# Side-chain recognition between a minibinder and apolipoprotein M

The target was apolipoprotein M from Euacanthomorphacea.

Target sequence: MLFAFTLICLASVGHSVPLTCEELTRPMDQLDPHRLPGRWALIAGSISYLPYLEIFRQRDSATVSFSSPANTTSISYSRSLNENDTCYYSHYNLSLEGSGFTYDGTDKSKFSAAFVHTSCRDCMLFLMTVESGKRQHFYLFSRRRQLEEKEMEEFRAQVECLSMPPPAVMDPTKDLCPEKSRDPEMD

Starting minibinder: MSDEEIIEKVFLKSYKKNKGNYEEFVKEALKELKSTGISKEEVAEELAKVVYNIVKEEYEEGKKEGKVDFKKEFLKAIKEIKKYAPSLLK

This is the structural model for those sequences.
Amino acid sequence: MLFAFTLICLASVGHSVPLTCEELTRPMDQLDPHRLPGRWALIAGSISYLPYLEIFRQRDSATVSFSSPANTTSISYSRSLNENDTCYYSHYNLSLEGSGFTYDGTDKSKFSAAFVHTSCRDCMLFLMTVESGKRQHFYLFSRRRQLEEKEMEEFRAQVECLSMPPPAVMDPTKDLCPEKSRDPEMD
Amino acid sequence: MSDEEIIEKVFLKSYKKNKGNYEEFVKEALKELKSTGISKEEVAEELAKVVYNIVKEEYEEGKKEGKVDFKKEFLKAIKEIKKYAPSLLK
Repeated sequence: MLFAFTLICLASVGHSVPLTCEELTRPMDQLDPHRLPGRWALIAGSISYLPYLEIFRQRDSATVSFSSPANTTSISYSRSLNENDTCYYSHYNLSLEGSGFTYDGTDKSKFSAAFVHTSCRDCMLFLMTVESGKRQHFYLFSRRRQLEEKEMEEFRAQVECLSMPPPAVMDPTKDLCPEKSRDPEMD
Repeated sequence: MSDEEIIEKVFLKSYKKNKGNYEEFVKEALKELKSTGISKEEVAEELAKVVYNIVKEEYEEGKKEGKVDFKKEFLKAIKEIKKYAPSLLK
């Protein structure tokens, strides 16, 4: 009887109440574009379309880099991808809009992203939508190469709340690609 | 004709010509699509979807008889697409 009563009390008070899915996936209210510049390492990601998640799992490491904004409405976005000791680089000029960004390419290459709130202070979390909302990419980046388990648990909960597949987690022992400098201040 | 329809038509033509060799399907389709002016990113993403669907159908049909490794065959073809558009997946 006492042991059963103790179990009921622990179940009632056991741990802090988890955030709701609305709270976990809420857009970031205030984006400071001056916080974006520099390099961010990919920590983990999920893609709603499983074939593309399989492609994503093949990467050894990835980074994104933002330039210093020339103004409050645009920013340069550079990506690196390391796969089997080969580095691939790509570059996008983005429009900053509210708490997100867009790439205004051709109809099929357009994408938009919204920054999502995270308790990780040196992280960047965004939900990218492509193909008029048909496909979603949910990416966690950080200034660090590896996060604490509590930070990863929050991210996994967010992925689950978005009904997205279990994420691929990057191996922090894999080298990042060398940075390619594209310094806009040289123009 | 939309860019999606152009890409699909070119790929299906290449598929009929190179049956059973997904890597060659992709190489030939990319060669023809290079001259269309469609962006590399759009070509790469649409071809990846077409390749996935074809390989998946053949894997499911072949699964009962032997060991067609759907994931391996799909990723071989994607490797060729990545040479053309390394930024596949934004």

All structures and outcomes here were predicted computationally, and none was tested by experiment.

## Round 1: Asn53→Pro + Lys82→Arg

Together, Asn53→Pro + Lys82→Arg were computed to be unfavorable, and the starting design remained the parent. In binder helix 3, Asn53 had grazed target Tyr49; in helix 4, Lys82 had formed a salt bridge with target Glu83. The variant could not be placed reliably on the target. Proline may have disrupted the helix, but neither substitution was tried alone.

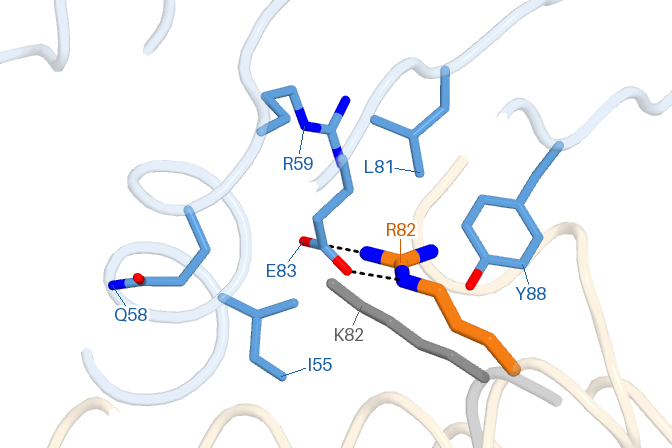
Lys82→Arg near target Gln58, Arg59 and Glu83, with the old side chain gray, the new one orange and target residues blue. Throughout, dashed lines are the polar contacts of just the one model drawn; the description keeps to bonds found in a majority of the models.

## Round 2: Ser39→Asp + Leu89→Phe

The loop substitutions Ser39→Asp + Leu89→Phe were predicted to boost binding and were carried forward. Asp39 formed a salt bridge with target Lys108, where serine had lacked a lasting contact. Phe89 kept leucine's packing against target Tyr52 and Ile55, but lost Phe56 and a backbone hydrogen bond to Arg79. The binder also shifted: its Glu4 and Glu42 lost their hold on Lys108, while its Glu45 reached target Tyr49. Neither substitution could be credited separately.

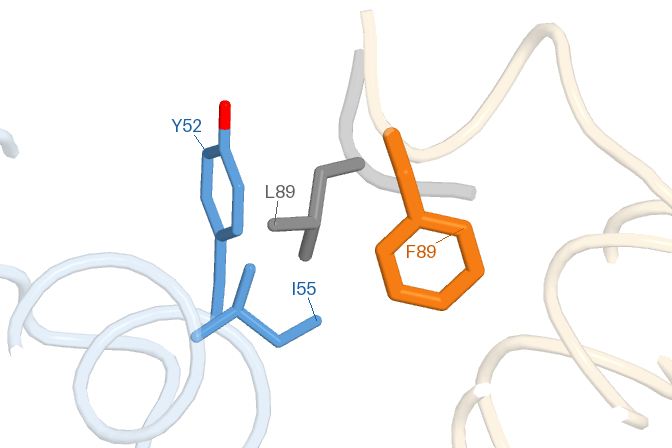
Leu89→Phe beside target Tyr52 and Ile55, with the old binder superimposed on the new pose.

## Round 3: Lys90→Arg

Lys90→Arg, at the binder's C-terminus, was computed to be favorable and gave the next parent. In the shifted pose, lysine had only brushed target Tyr52 and Arg79. Arginine made backbone hydrogen bonds with both and lay against target Tyr88. The charge was unchanged, so the benefit plausibly came from arginine's reach and flat guanidinium group.

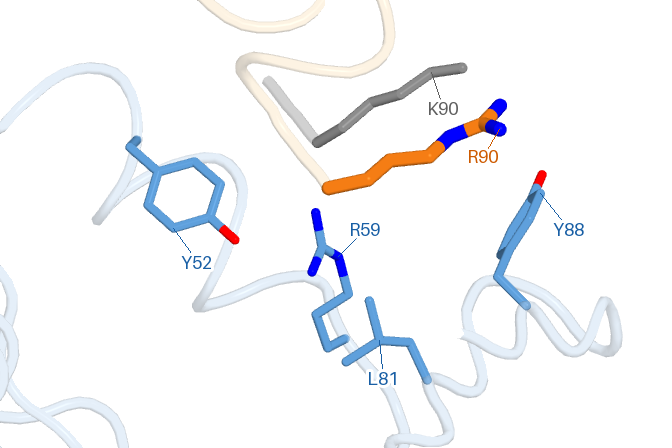
Lys90→Arg among target Tyr52, Arg59, Leu81 and Tyr88.

## Round 4: Arg90→Asn

At the same position, Arg90→Asn was predicted to diminish binding and was dropped. Asparagine kept the backbone hydrogen bond to target Tyr52, and binder Phe89 gained one, but the contacts with target Arg79 and Tyr88 disappeared. The neutral amide was probably too short to replace arginine.

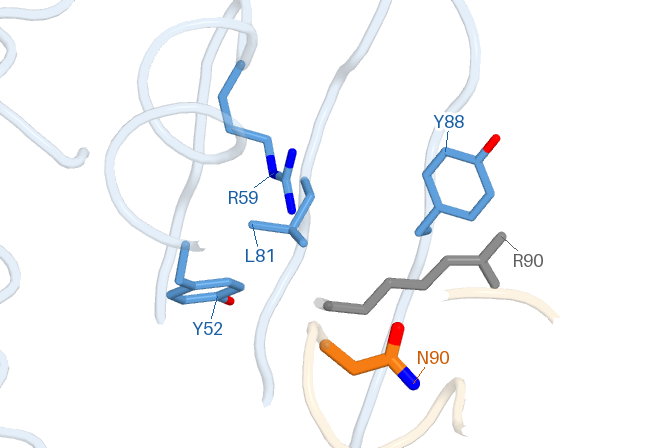
Arg90→Asn among target Tyr52, Arg59, Leu81 and Tyr88.

## Round 5: Glu45→Pro

In binder helix 3, Glu45→Pro was predicted to boost binding and entered the parent. Glutamate had formed a salt bridge with target Arg135 but also sat near the like-charged Glu131. Proline gave up both, kept the packing and backbone hydrogen bond with target Tyr49, and added packing against target Tyr52.

Elsewhere in the binder, Ala48 met that same Tyr52, although Arg90 lost its hydrogen bond to it, and Glu46 paired with target Lys108 while lying near Glu131. A compact nonpolar ring apparently suited the two tyrosines well enough to outweigh proline's usual cost in a helix.

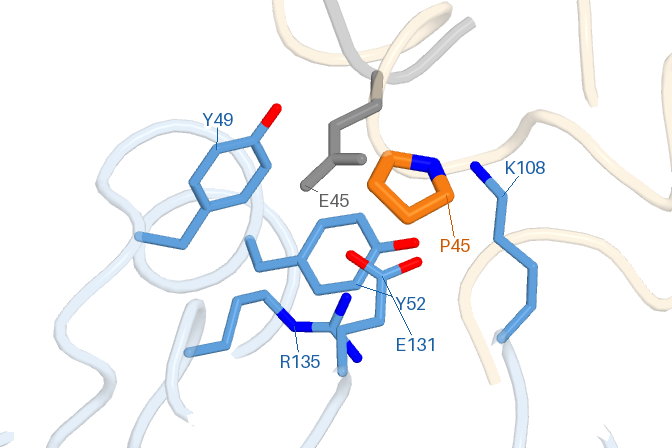
Glu45→Pro near target Tyr49, Tyr52, Glu131 and Arg135.

## Round 6: Ala44→Val

Ala44→Val was computed to be strongly unfavorable, and the parent stood. Alanine, in binder helix 3, had made only glancing contact with target Tyr52; with valine, no dependable binding pose emerged. The β-branched side chain may have crowded its surroundings or weakened the helix.

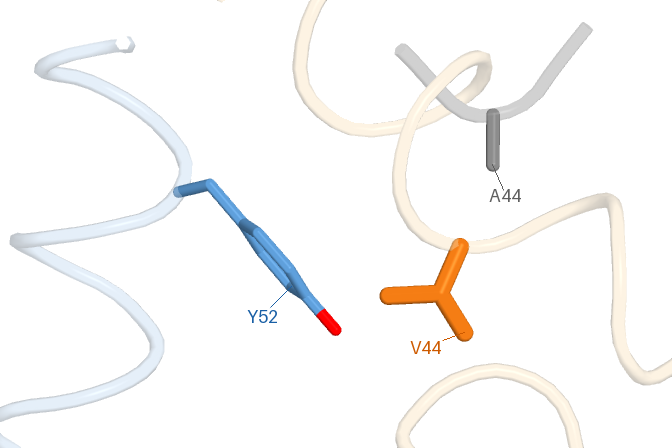
Ala44→Val beside target Tyr52.

## Round 7: Glu42→Asp

Glu42→Asp, also in helix 3, was predicted to diminish binding sharply and was discarded. Aspartate made a backbone hydrogen bond with target Lys108, which glutamate had scarcely reached. However, binder Leu75 lost its packing on target Ile55, and binder Arg90 on target Leu81. These distant losses suggested a subtly altered fit, though they hardly explained so large an effect.

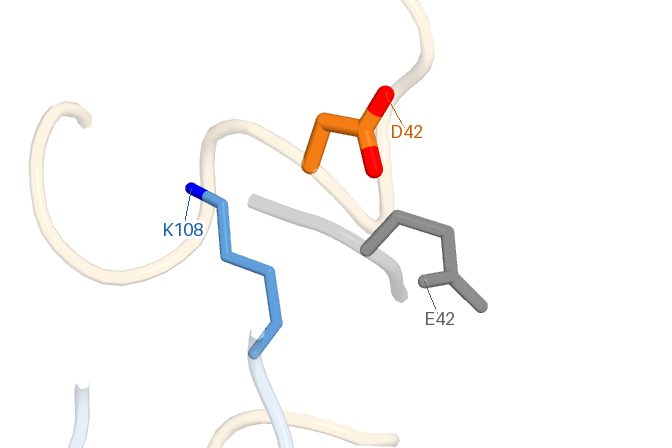
Glu42→Asp beside target Lys108.

## Round 8: Lys49→Gly

Removing a helix 3 side chain through Lys49→Gly was computed to be favorable, and this variant became the parent. Lysine had rested against target Tyr49; glycine made a backbone hydrogen bond with it instead, while binder Pro45 stopped packing on it. The missing bulk may have let the tyrosine approach the binder's main chain.

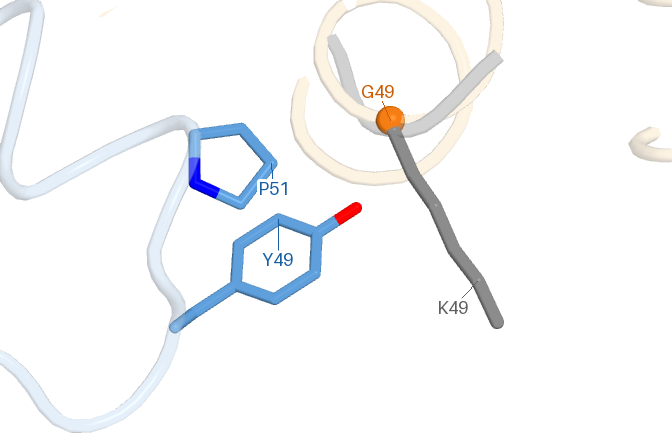
Lys49→Gly beside target Tyr49 and Pro51.

## Round 9: Ile78→Thr

For Ile78→Thr in binder helix 4, the computed effect was strongly unfavorable, so isoleucine stayed. Threonine still touched target Ile55, but the pose moved. Binder Leu75 left Ile55, and binder Lys71 lost its packing and salt bridge with target Glu54, which met the binder's own Tyr52 instead. The smaller, polar residue probably supported this hydrophobic cluster poorly.

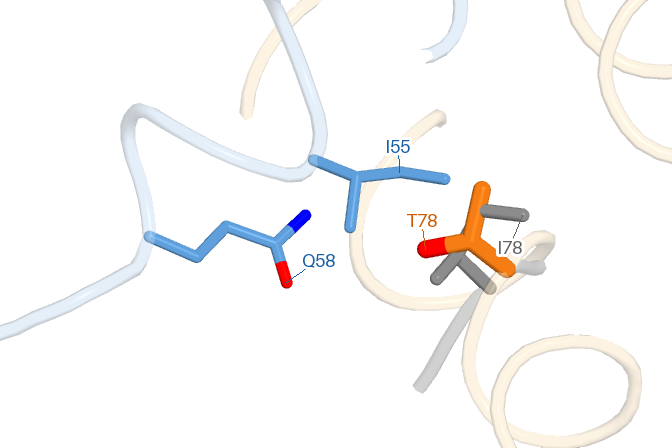
Ile78→Thr near target Ile55 and Gln58.

## Round 10: Ala48→Gln

Ala48→Gln was predicted to diminish binding greatly and was not retained. Alanine's methyl group had pressed against target Tyr52 from helix 3, whereas glutamine extended to target Ile55. Binder Leu75 lost Ile55, and binder Phe89 lost Tyr52, suggesting that the long polar side chain had intruded into a closely fitted nonpolar patch.

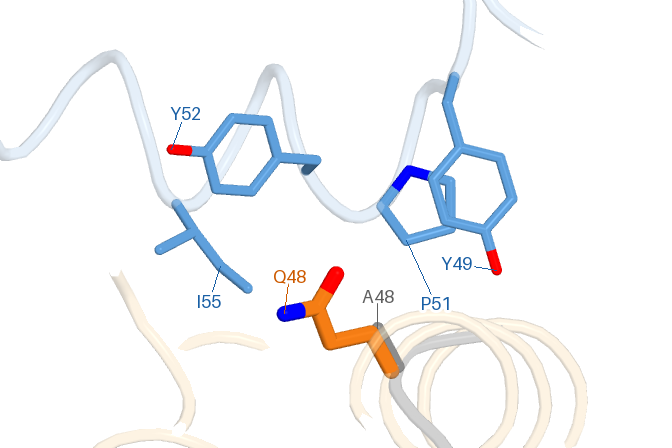
Ala48→Gln among target Tyr49, Pro51, Tyr52 and Ile55.

## Round 11: Arg90→Tyr

The terminal substitution Arg90→Tyr was computed to be unfavorable, leaving the parent unchanged. Tyrosine made a backbone hydrogen bond with target Arg79 but did not reproduce arginine's packing on target Tyr88, and binder Leu75 parted from target Ile55. Like lysine and asparagine, it missed Tyr88, a contact that may underlie the preference for arginine.

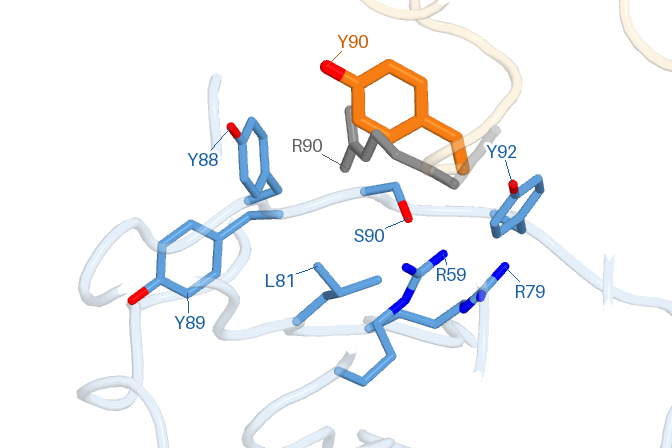
Arg90→Tyr near target Arg59, Arg79, Leu81 and Tyr88.

## Round 12: Lys82→Ile

Lys82→Ile was predicted to diminish binding and was set aside. It removed the salt bridge from binder helix 4 to target Glu83, and isoleucine found no consistent partner. That ion pair therefore appeared useful, although round 1 left open whether arginine could supply it.

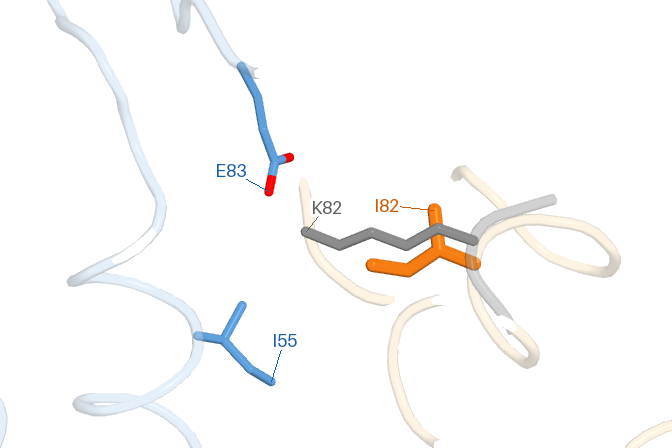
Lys82→Ile near target Ile55 and Glu83.

## Round 13: Phe89→Tyr

Phe89→Tyr was computed to be essentially neutral, and the parent kept phenylalanine. Either ring in this binder loop lay against target Tyr52 and Ile55, though tyrosine lacked phenylalanine's backbone hydrogen bond to target Arg59. The shared packing seemed to matter more than that bond or the added hydroxyl.

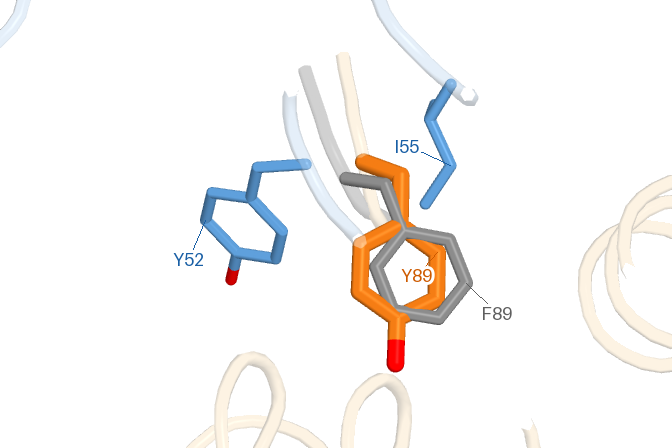
Phe89→Tyr beside target Tyr52 and Ile55.

## Round 14: Pro45→Phe

Back in helix 3, Pro45→Phe was computed to be highly unfavorable and was abandoned. Phenylalanine kept proline's contacts with target Tyr49 and Tyr52 and added packing on Tyr49 and Arg135. Yet binder Ala48 lost target Tyr52, and binder Lys71 came near the like-charged target Arg57. The larger ring may have propped the helix away from its partner.

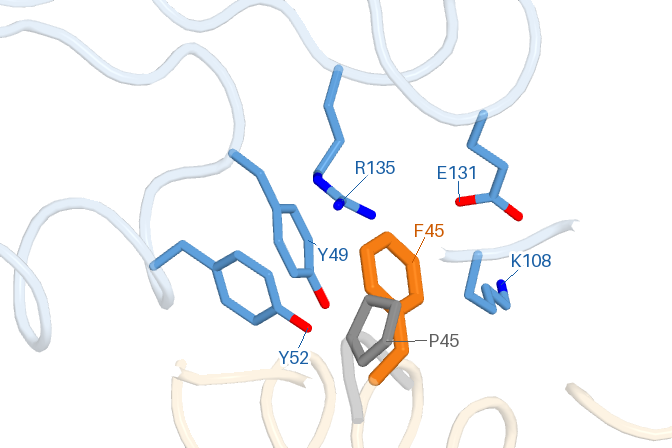
Pro45→Phe near target Tyr49, Tyr52, Glu131 and Arg135.

## Round 15: Pro45→Lys

With Pro45→Lys, binding was predicted to diminish substantially, and proline was retained. Lysine touched target Tyr49 and Tyr52 and formed a salt bridge with Glu131. Meanwhile, binder Glu46, Ala48 and Leu75 lost their respective target partners, Lys108, Tyr52 and Ile55. Glutamate, phenylalanine and lysine at position 45 all left Ala48 off Tyr52, suggesting that compactness mattered more than charge pairing.

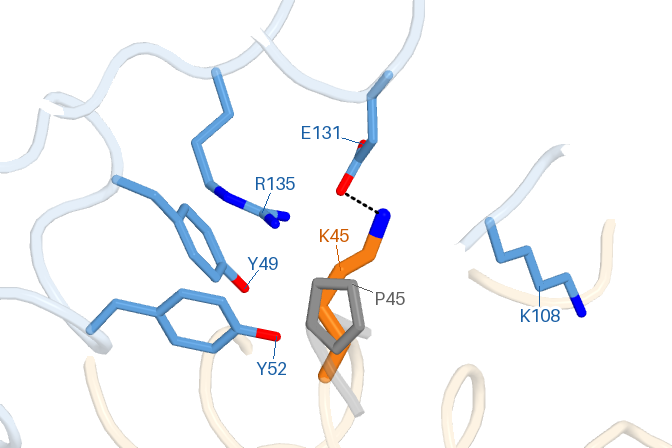
Pro45→Lys near target Tyr49, Tyr52, Lys108 and Glu131.

## What the predictions favor

The best design came from round 8 and carried Ser39→Asp + Glu45→Pro + Lys49→Gly + Leu89→Phe + Lys90→Arg. It was predicted to bind far better than the starting design, through a confidently modelled interface.

Final minibinder: MSDEEIIEKVFLKSYKKNKGNYEEFVKEALKELKSTGIDKEEVAPELAGVVYNIVKEEYEEGKKEGKVDFKKEFLKAIKEIKKYAPSLFR

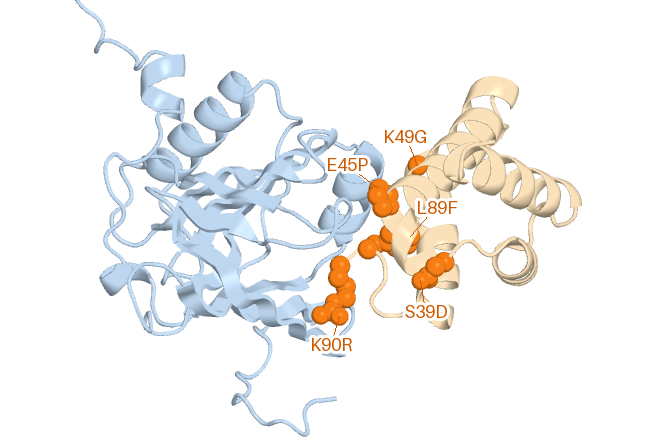
The final complex, with the target pale blue, the binder pale orange and side chains that differ from the start as orange spheres.

The predictions favor nonpolar coverage of the target's helical stretch from Leu50 to Ile55. Binder Tyr52 covers Leu50 and Pro51, while binder Phe74, Leu75, Ile78 and an aromatic residue at 89 surround Ile55. Facing target Tyr49 and Tyr52, small residues are preferred: Ala44, Pro45, Ala48 and Gly49.

Around this patch, binder Glu46, Lys71 and Lys82 pair with target Lys108, Glu54 and Glu83, respectively, and binder Arg90 rests on target Tyr88. The changes to avoid are added bulk at binder positions 44, 45, 48 and 49, a small polar residue at 78, a shorter acid at 42, and loss of Lys82 or Arg90. New contacts were generally not predicted to help when they came at the expense of packing on target Tyr52 and Ile55.